Swaps in an antibody Fv against a DNA glycosylase

The target is a bacterial G/U mismatch-specific DNA glycosylase: MLTDIIANHIEVIFCGINPGLKSSNDGFHFSGRSNRFWKVLHQSGFTPYEIEAVNDISLLDFGYGLTTAVERATSRADELSKEEFEEALKSFTSKIIKYQPKYVAFLGKAAYKAFSKKKEILWGEQPENFCGAKVWVLPNTSGLNRGFTLDSLVTYYKEFYHTVNES

The starting Fv, with each chain numbered sequentially, is: VH: EVQLLESGGGLVQPGGSLRLSCAASGFTISTYGMAWVRQAPGKGLEWVSLLRGGNGRTYYADSVKGRFTISRDNSKNTLFLQMNRLRVEDTAVYFCVRGRGAGVNYAALWGRGTLVTVSS VL: DIQMTQSPSTLSASVGDRVTMTCRASQTIYKLLAWYQQKPGKAPKLLIYQASTLQSGIPSRFSGSGSGTEFTLTISSLQPDDVATYYCQQYDGDDTFGLGTKVEIK

This is the structural model for those sequences.
């Protein structure tokens, strides 16, 4: 299915909610044409060019990793149960302990809400660390997320970019 | 032309110090992950230290932690390795290396190396 | 601590031969493996990263395969210019290198 993009000395792990059906079938992260993730990373400064999904592994060249909270692929993230997120927490915790990234950035509120058991999650930097990593919550880049334009996504991701590269 | 050129190697007594330099040309050193990899005579390769592009976060092999310091001078486009309390087992050719981007998990570009010999 | 074992330690073959060498990890490293070529008196050169991705400028006769614990570097048709020692390196943790495979021409 979809292989995590993680390695030694990683600075940031981006954590999507779960694979979309196209990404799961293709074997590459965010390969759906409507997903804006790769464009947002480029325009916010994380990558010097827009990475094509078939070359998703090149994200490691910049010290960034990519995983999903839940492994099961769906057409919509709201198809996932609370129980699925609870099971995923153990696996995710093990990854963070092993690779010790400085930052974890959740893409959308759902995974972090489930993992933290908080009633409300605000965008941006979170007050508590996760297994030693600083936590950010950023808007989901899916084209289905009609609450955010490309420019607004880039604004949120650019704030995170400056935090990572100025600290 | 993209190049890395090491200098500063030589003969030093155990307990001594040396400072290696790596002059980079053809690219801006501060945007790339940089590292030092060493090779003892007739032996394999060992990562010594790395410095992330951008924020300059550093990592050290356990064998050198506390004795070696990696740094860069962006105005001179130069990477450094300050080596203190040198031991005989530090004898090696030291290569300056660069990643493909701000990270450096593997070495995409290598300098020619500079020999450090630690003996009395 | 991840140990990398390369085999064979020395390999002799004729020009034009298909040459294979292996790299084995003591635990899964997924696809986090690079291959380097080092000629005598020279610095290493990156051939392959991510187990199978060919570095720009490297001849297509070089290929890599494998995942998990076992990896292979293949030279489809050995050339005189390919006489070198080949090292693998994992980057899942500790960034360890193998001890190398020396390739010679008969």
């Amino acid at each position: 299915m979809l292989t995590d993009i993680i390695a030694n000395h990683i600075e940031v792990i981006f954590c999507g909610i779960n694979p979309g059906l196209k990404s799961s079938n293709d074997g590459f992260h965010f390969s759906g044409r409507s997903n804006r993730f790769w464009k947002v990373l480029h325009q916010s400064g994380f990558t010097p060019y827009e990475i094509e999904a078939v070359n998703d592994i090149s994200l490691l060249d910049f010290g960034y990793g990519l995983t999903t909270a839940v492994e099961r692929a769906t057409s919509r993230a709201d198809e996932l149960s609370k129980e699925e997120f609870e099971e995923a927490l153990k696996s995710f915790t093990s990854k963070i302990i092993k690779y010790q990234p400085k930052y974890v950035a959740f893409l959308g509120k759902a995974a972090y809400k489930a993992f933290s058991k908080k009633k409300e999650i605000l965008w941006g930097e979170q007050p508590e660390n996760f297994c030693g990593a600083k936590v950010w919550v950023l808007p989901n880049t899916s084209g289905l997320n009609r609450g955010f334009t490309l420019d607004s996504l880039v604004t949120y991701y650019k704030e995170f970019y400056h935090t990572v590269n100025e600290s | 032309e993209v190049q890395l050129l090491e200098s500063g190697g030589g003969l030093v007594q155990p307990g001594g110090s040396l400072r290696l330099s790596c002059a980079a040309s053809g690219f801006t050193i501060s945007t790339y992950g940089m590292a030092w990899v060493r090779q003892a005579p007739g032996k394999g390769l060992e990562w010594v230290s790395l410095l992330r592009g951008g924020n300059g976060r550093t990592y050290y092999a356990d064998s050198v932690k506390g004795r070696f310091t990696i740094s860069r001078d962006n105005s001179k486009n130069t990477l450094f390795l300050q080596m203190n309390r040198l031991r005989v087992e530090d004898t090696a050719v030291y290569f300056c290396v660069r990643g493909r981007g701000a990270g450096v998990n593997y070495a995409a570009l290598w300098g020619r190396g500079t020999l450090v010999t630690v003996s009395s | 601590d991840i140990q990398m074992t390369q085999s064979p330690s020395t390999l002799s073959a004729s020009v034009g031969d298909r040459v294979t060498m292996t790299c084995r990890a003591s635990q899964t490293i997924y696809k986090l493996l690079a291959w380097y070529q080092q000629k005598p008196g020279k610095a290493p050169k990156l051939l392959i990263y991510q187990a199978s991705t060919l570095q720009s400028g490297i001849p297509s006769r070089f290929s890599g395969s494998g995942s998990g614990t076992e990896f292979t570097l293949t030279i489809s048709s050995l050339q005189p210019d390919d006489v070198a020692t080949y090292y693998c390196q994992q980057y899942d943790g500790d960034d360890t290198f193998g001890l190398g495979t020396k390739v010679e021409i008969k």

All structures and binding effects here are computed predictions, not measurements.

Is the Fv predicted to attach better after heavy-chain N55→S? No, it attaches less well. In CDR-H2, N55 hydrogen-bonds to target E11 and the backbone of target V164, and rests against target N165. Serine keeps only the E11 bond, probably because it is too short for the rest. The starting design remains the parent, the best design so far.

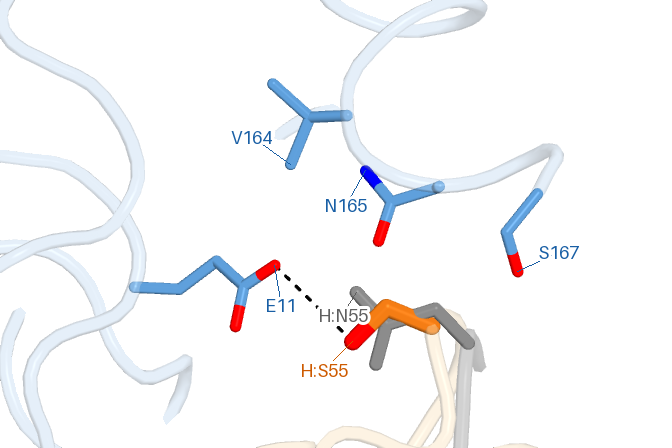
Heavy-chain N55→S, with the old side chain gray, the new one orange, and target E11, V164 and N165 blue. These views use one predicted model apiece and draw its polar contacts as dashes; only those that persist from model to model count as bonds in the text.

True or false: heavy-chain G33→S weakens predicted binding? True, and greatly. This CDR-H1 glycine has no stable target contact, and the candidate cannot be placed reliably, so contacts offer no explanation. The parent stays.

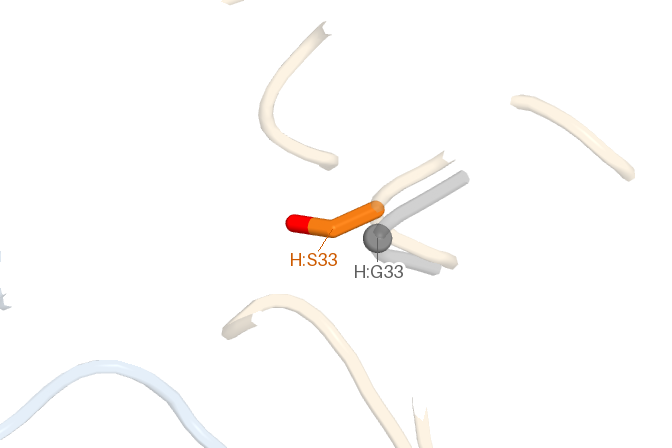
Heavy-chain G33→S, with no target residue near enough to draw.

Is predicted binding increased, decreased or unchanged by heavy-chain L50→R/N105→T? Sharply decreased. In the parent, L50 of CDR-H2 lies against target H9, and N105 of CDR-H3 hydrogen-bonds to the backbone of target N8. The candidate has no trustworthy bound structure, and neither swap can be blamed alone. Both are dropped.

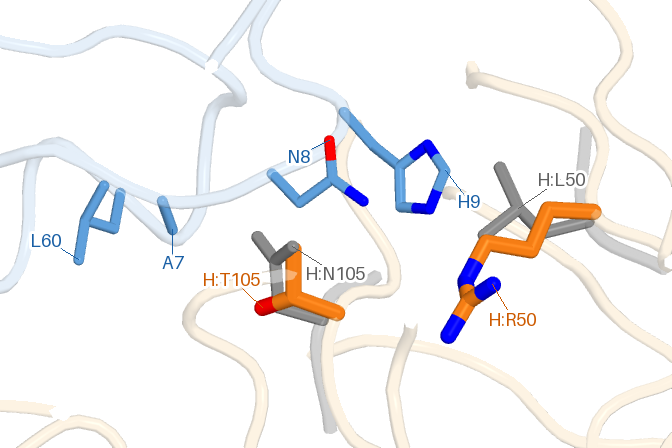
Heavy-chain L50→R/N105→T near target A7, N8, H9 and L60.

How does heavy-chain N55→S/R100→S change affinity? It is predicted to lower it greatly. Besides shortening residue 55, the pair removes the CDR-H3 arginine that forms a salt bridge with target D61. Losing that charge plausibly adds to the cost, though the candidate's placement is uncertain. Neither swap is kept.

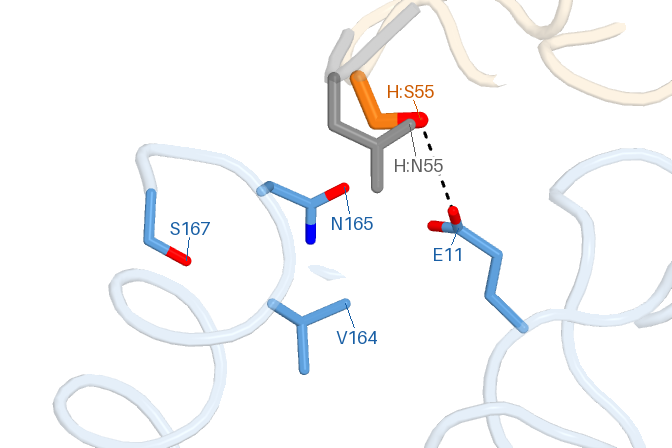
Heavy-chain N55→S near target E11, V164 and N165.

Does the modelled Fv attach better after light-chain Y30→H/K31→R? Yes, it does. In CDR-L1, residue 30 trades a faint contact with target K98 and Y99 for one with target T3, while residue 31 has no lasting contact before or after. These marginal changes do not explain the gain or show which swap supplies it. This candidate becomes the parent.

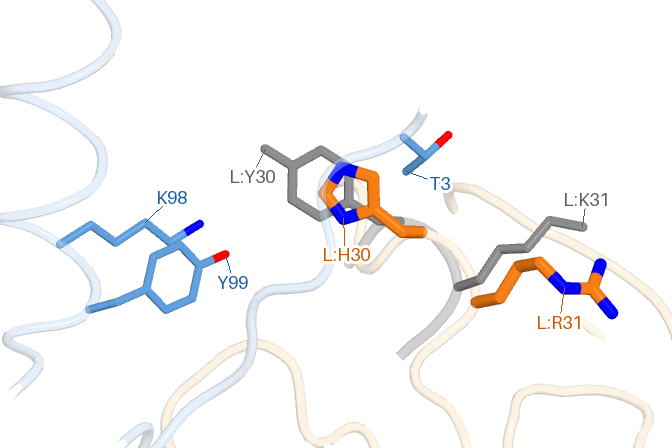
Light-chain Y30→H/K31→R near target T3, K98 and Y99.

True or false: light-chain Y91→L makes a weaker predicted binder? False; binding barely shifts. This CDR-L3 residue bonds to target N8 backbone to backbone, which leucine can also do. Elsewhere, gains and losses may offset each other: heavy-chain V104 meets target H9, for example, while heavy-chain Y106 loses its hydrogen bond to target D61. The parent stays.

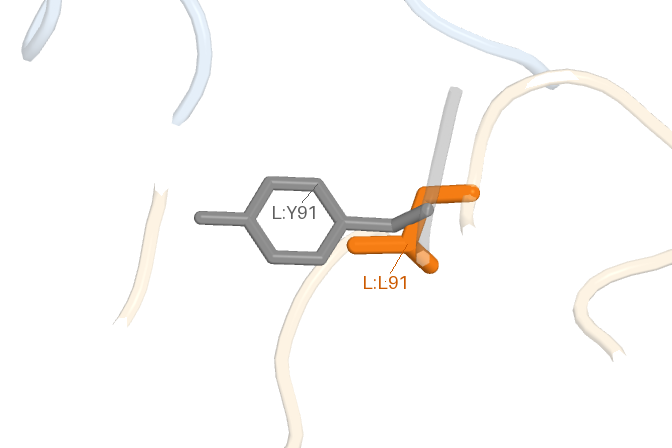
Light-chain Y91→L, with no target residue near enough to draw.

Does heavy-chain N55→K/light-chain D94→L leave predicted binding increased, decreased or unchanged? Greatly decreased. Lysine lies along target N165, E166 and S167 but gives up the hydrogen bonds to target E11 and V164. In CDR-L3, residue 94 only grazes target N8 either way. Bonds from heavy-chain R52 to target N165 and light-chain D95 to target H9 also vanish. Lost hydrogen bonding is a likely cause, though the swaps cannot be separated. Both are discarded.

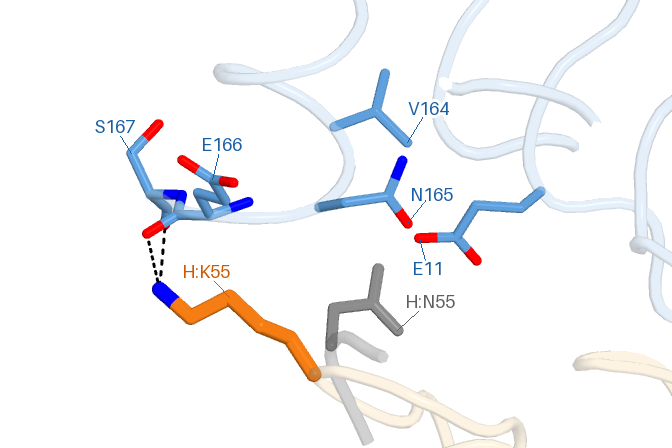
Heavy-chain N55→K near target E11, V164, N165, E166 and S167.

What does heavy-chain Y59→S do to affinity? It is expected to lower it. The CDR-H2 tyrosine sits against target H9, which serine scarcely reaches. A broad ring probably covers the histidine better, and Y59 is retained.

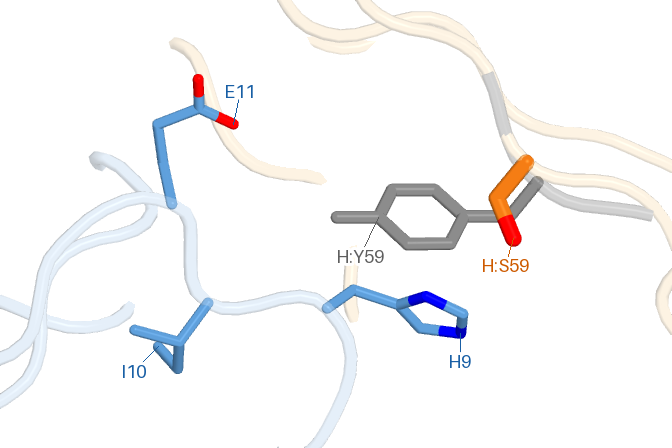
Heavy-chain Y59→S near target H9, I10 and E11.

Is attachment predicted to improve after heavy-chain N105→T/light-chain H30→Y? No, it becomes much weaker. Threonine loses the hydrogen bond to the target N8 backbone and merely brushes target A7 and N8, while the restored tyrosine leans on target T3. Both candidates carrying T105 fare badly, suggesting that asparagine's longer reach matters, but neither isolates that swap. The parent stands.

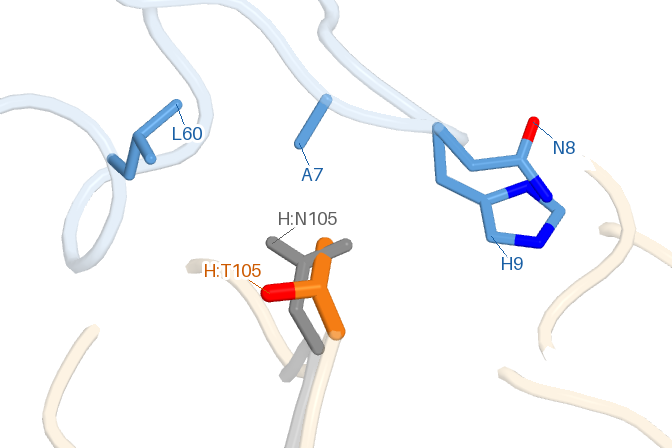
Heavy-chain N105→T near target A7, N8, H9 and L60.

True or false: heavy-chain N55→S/G103→S weakens modelled binding? False; it stays about the same. S55 loses the hydrogen bonds to target E11 and V164. In CDR-H3, S103 keeps glycine's backbone bond to target D61 and adds packing there, while heavy-chain R52 gains a salt bridge to target E11. Since N55→S alone hurt an earlier parent, S103 may be compensating. The pair is not adopted.

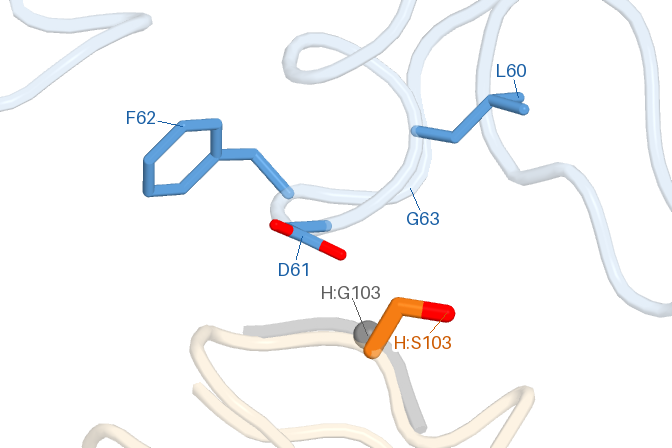
Heavy-chain G103→S near target L60, D61, F62 and G63.

Is computed binding increased, decreased or unchanged by light-chain Q50→I? Essentially unchanged. Either side chain at this CDR-L2 position rests on target I57, so a more hydrophobic partner seems to add little. Q50 stays.

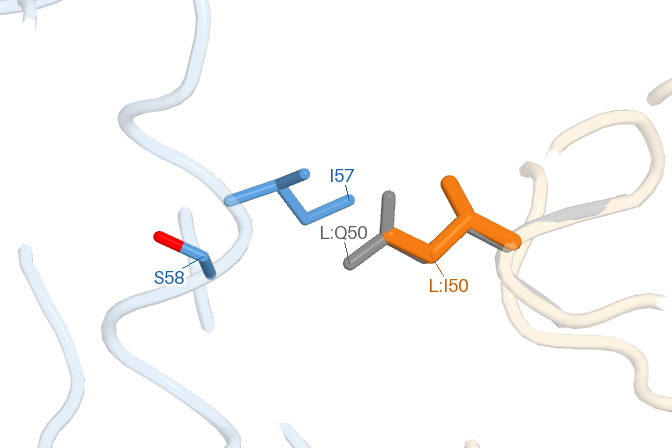
Light-chain Q50→I near target I57 and S58.

How does light-chain Y91→N change predicted affinity? It leaves it about level. The backbone bond to target N8 survives, and the surrounding contacts shift much as they do with leucine. Aromatic, aliphatic and polar residues perform alike here, suggesting that the main chain does the work. The parent is retained.

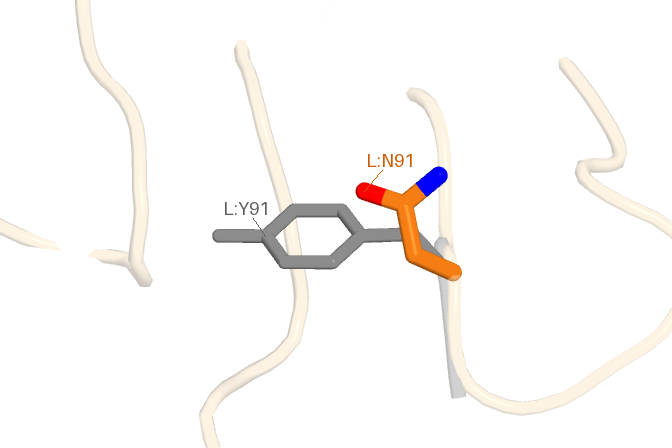
Light-chain Y91→N, with no target residue near enough to draw.

Is the Fv expected to attach better after heavy-chain G103→A? Yes, it attaches better. Alanine preserves the backbone bond to target D61 and adds packing against target D61 and F62, while heavy-chain R57 settles against target E11. The added methyl group probably fills a small gap, consistent with serine's apparent benefit here. A103 joins the parent.

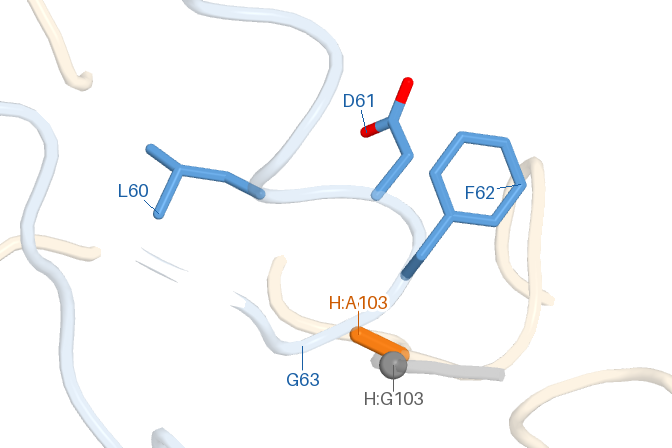
Heavy-chain G103→A near target L60, D61, F62 and G63.

True or false: heavy-chain N55→H weakens predicted binding? True. Histidine bonds to target E11 but loses target V164 and N165, and heavy-chain R57 stops packing against target E11 and K102. A new hydrogen bond from light-chain D94 to target N8 apparently cannot compensate. Asparagine's compact amide seems better shaped to bridge target E11 and V164 than serine, lysine or histidine, and it stays.

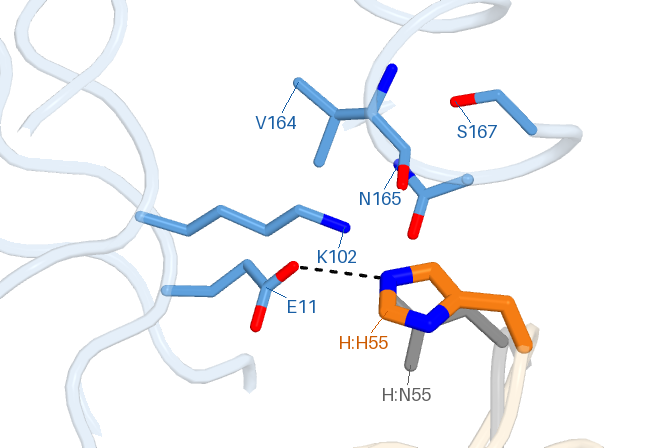
Heavy-chain N55→H near target E11, K102, V164 and N165.

Is predicted binding increased, decreased or unchanged by heavy-chain L50→P/light-chain G93→L? Increased. Proline maintains the contact with target H9. In CDR-L3, leucine exchanges glycine's backbone hydrogen bond to target N8 for packing against target K98 and Y99. Light-chain D95 also closes against target N8, while light-chain D92 loses its salt bridge to target K98. Covering the lysine's hydrocarbon stem and the tyrosine ring may outweigh the lost polar contacts, but the credit belongs to the pair. Both are carried forward.

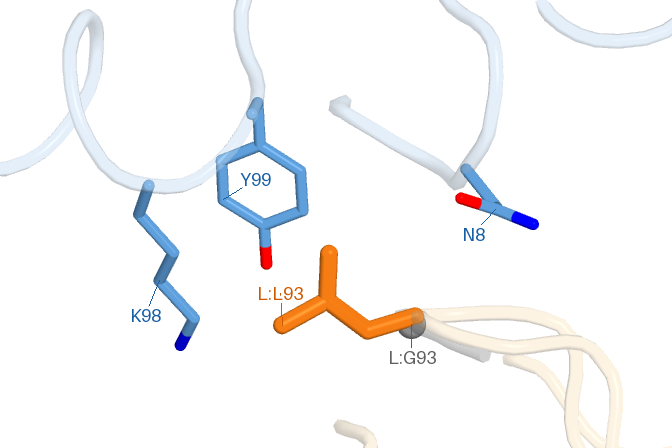
Light-chain G93→L near target N8, K98 and Y99.

How does heavy-chain R52→T/R57→H change affinity? It is predicted to lower it. Both CDR-H2 arginines form salt bridges with target E11, and R52 also hydrogen-bonds to target Y64, N165 and the F62 backbone. Threonine keeps just a glancing contact with E11. Histidine hydrogen-bonds to E11, preserves R57's packing and removes a positive charge beside target K102, but this seems too little to replace the lost network. The parent stays.

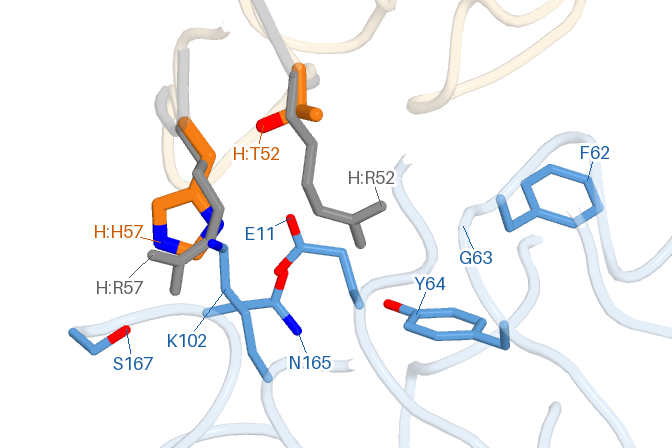
Heavy-chain R52→T/R57→H near target E11, F62, Y64, K102 and N165.

The best design carries heavy-chain L50→P/G103→A and light-chain Y30→H/K31→R/G93→L. It has a confidently modelled interface and is predicted to bind far better than the starting Fv: VH: EVQLLESGGGLVQPGGSLRLSCAASGFTISTYGMAWVRQAPGKGLEWVSPLRGGNGRTYYADSVKGRFTISRDNSKNTLFLQMNRLRVEDTAVYFCVRGRGAAVNYAALWGRGTLVTVSS VL: DIQMTQSPSTLSASVGDRVTMTCRASQTIHRLLAWYQQKPGKAPKLLIYQASTLQSGIPSRFSGSGSGTEFTLTISSLQPDDVATYYCQQYDLDDTFGLGTKVEIK

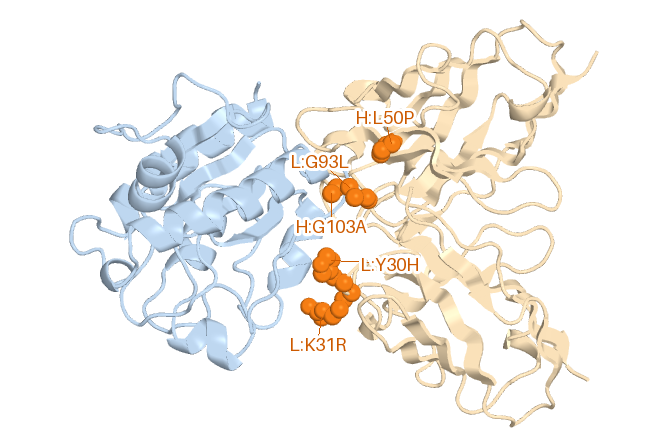
The final complex, with the target pale blue, the Fv pale orange and the changed side chains as orange spheres.

The predictions favor a polar network around target E11, built from arginines at heavy-chain 52 and 57 and an asparagine at heavy-chain 55 that also reaches the target V164 backbone. At target D61 and F62, they favor a small side chain at heavy-chain 103, such as alanine, and probably the positive charge of heavy-chain R100. Target H9 suits the ring of heavy-chain Y59, while target N8 takes hydrogen bonds from heavy-chain N105, light-chain D95 and the CDR-L3 backbone.

Leucine at light-chain 93, against target K98 and Y99, is favored together with heavy-chain P50, and light-chain H30 and R31 are likewise supported only as a pair. Light-chain 50 and 91 tolerate the swaps tried without benefiting. The predictions argue against replacing heavy-chain N55, putting serine at heavy-chain 33 or 59, and shortening the side chains that reach the target's acidic residues and exposed backbone.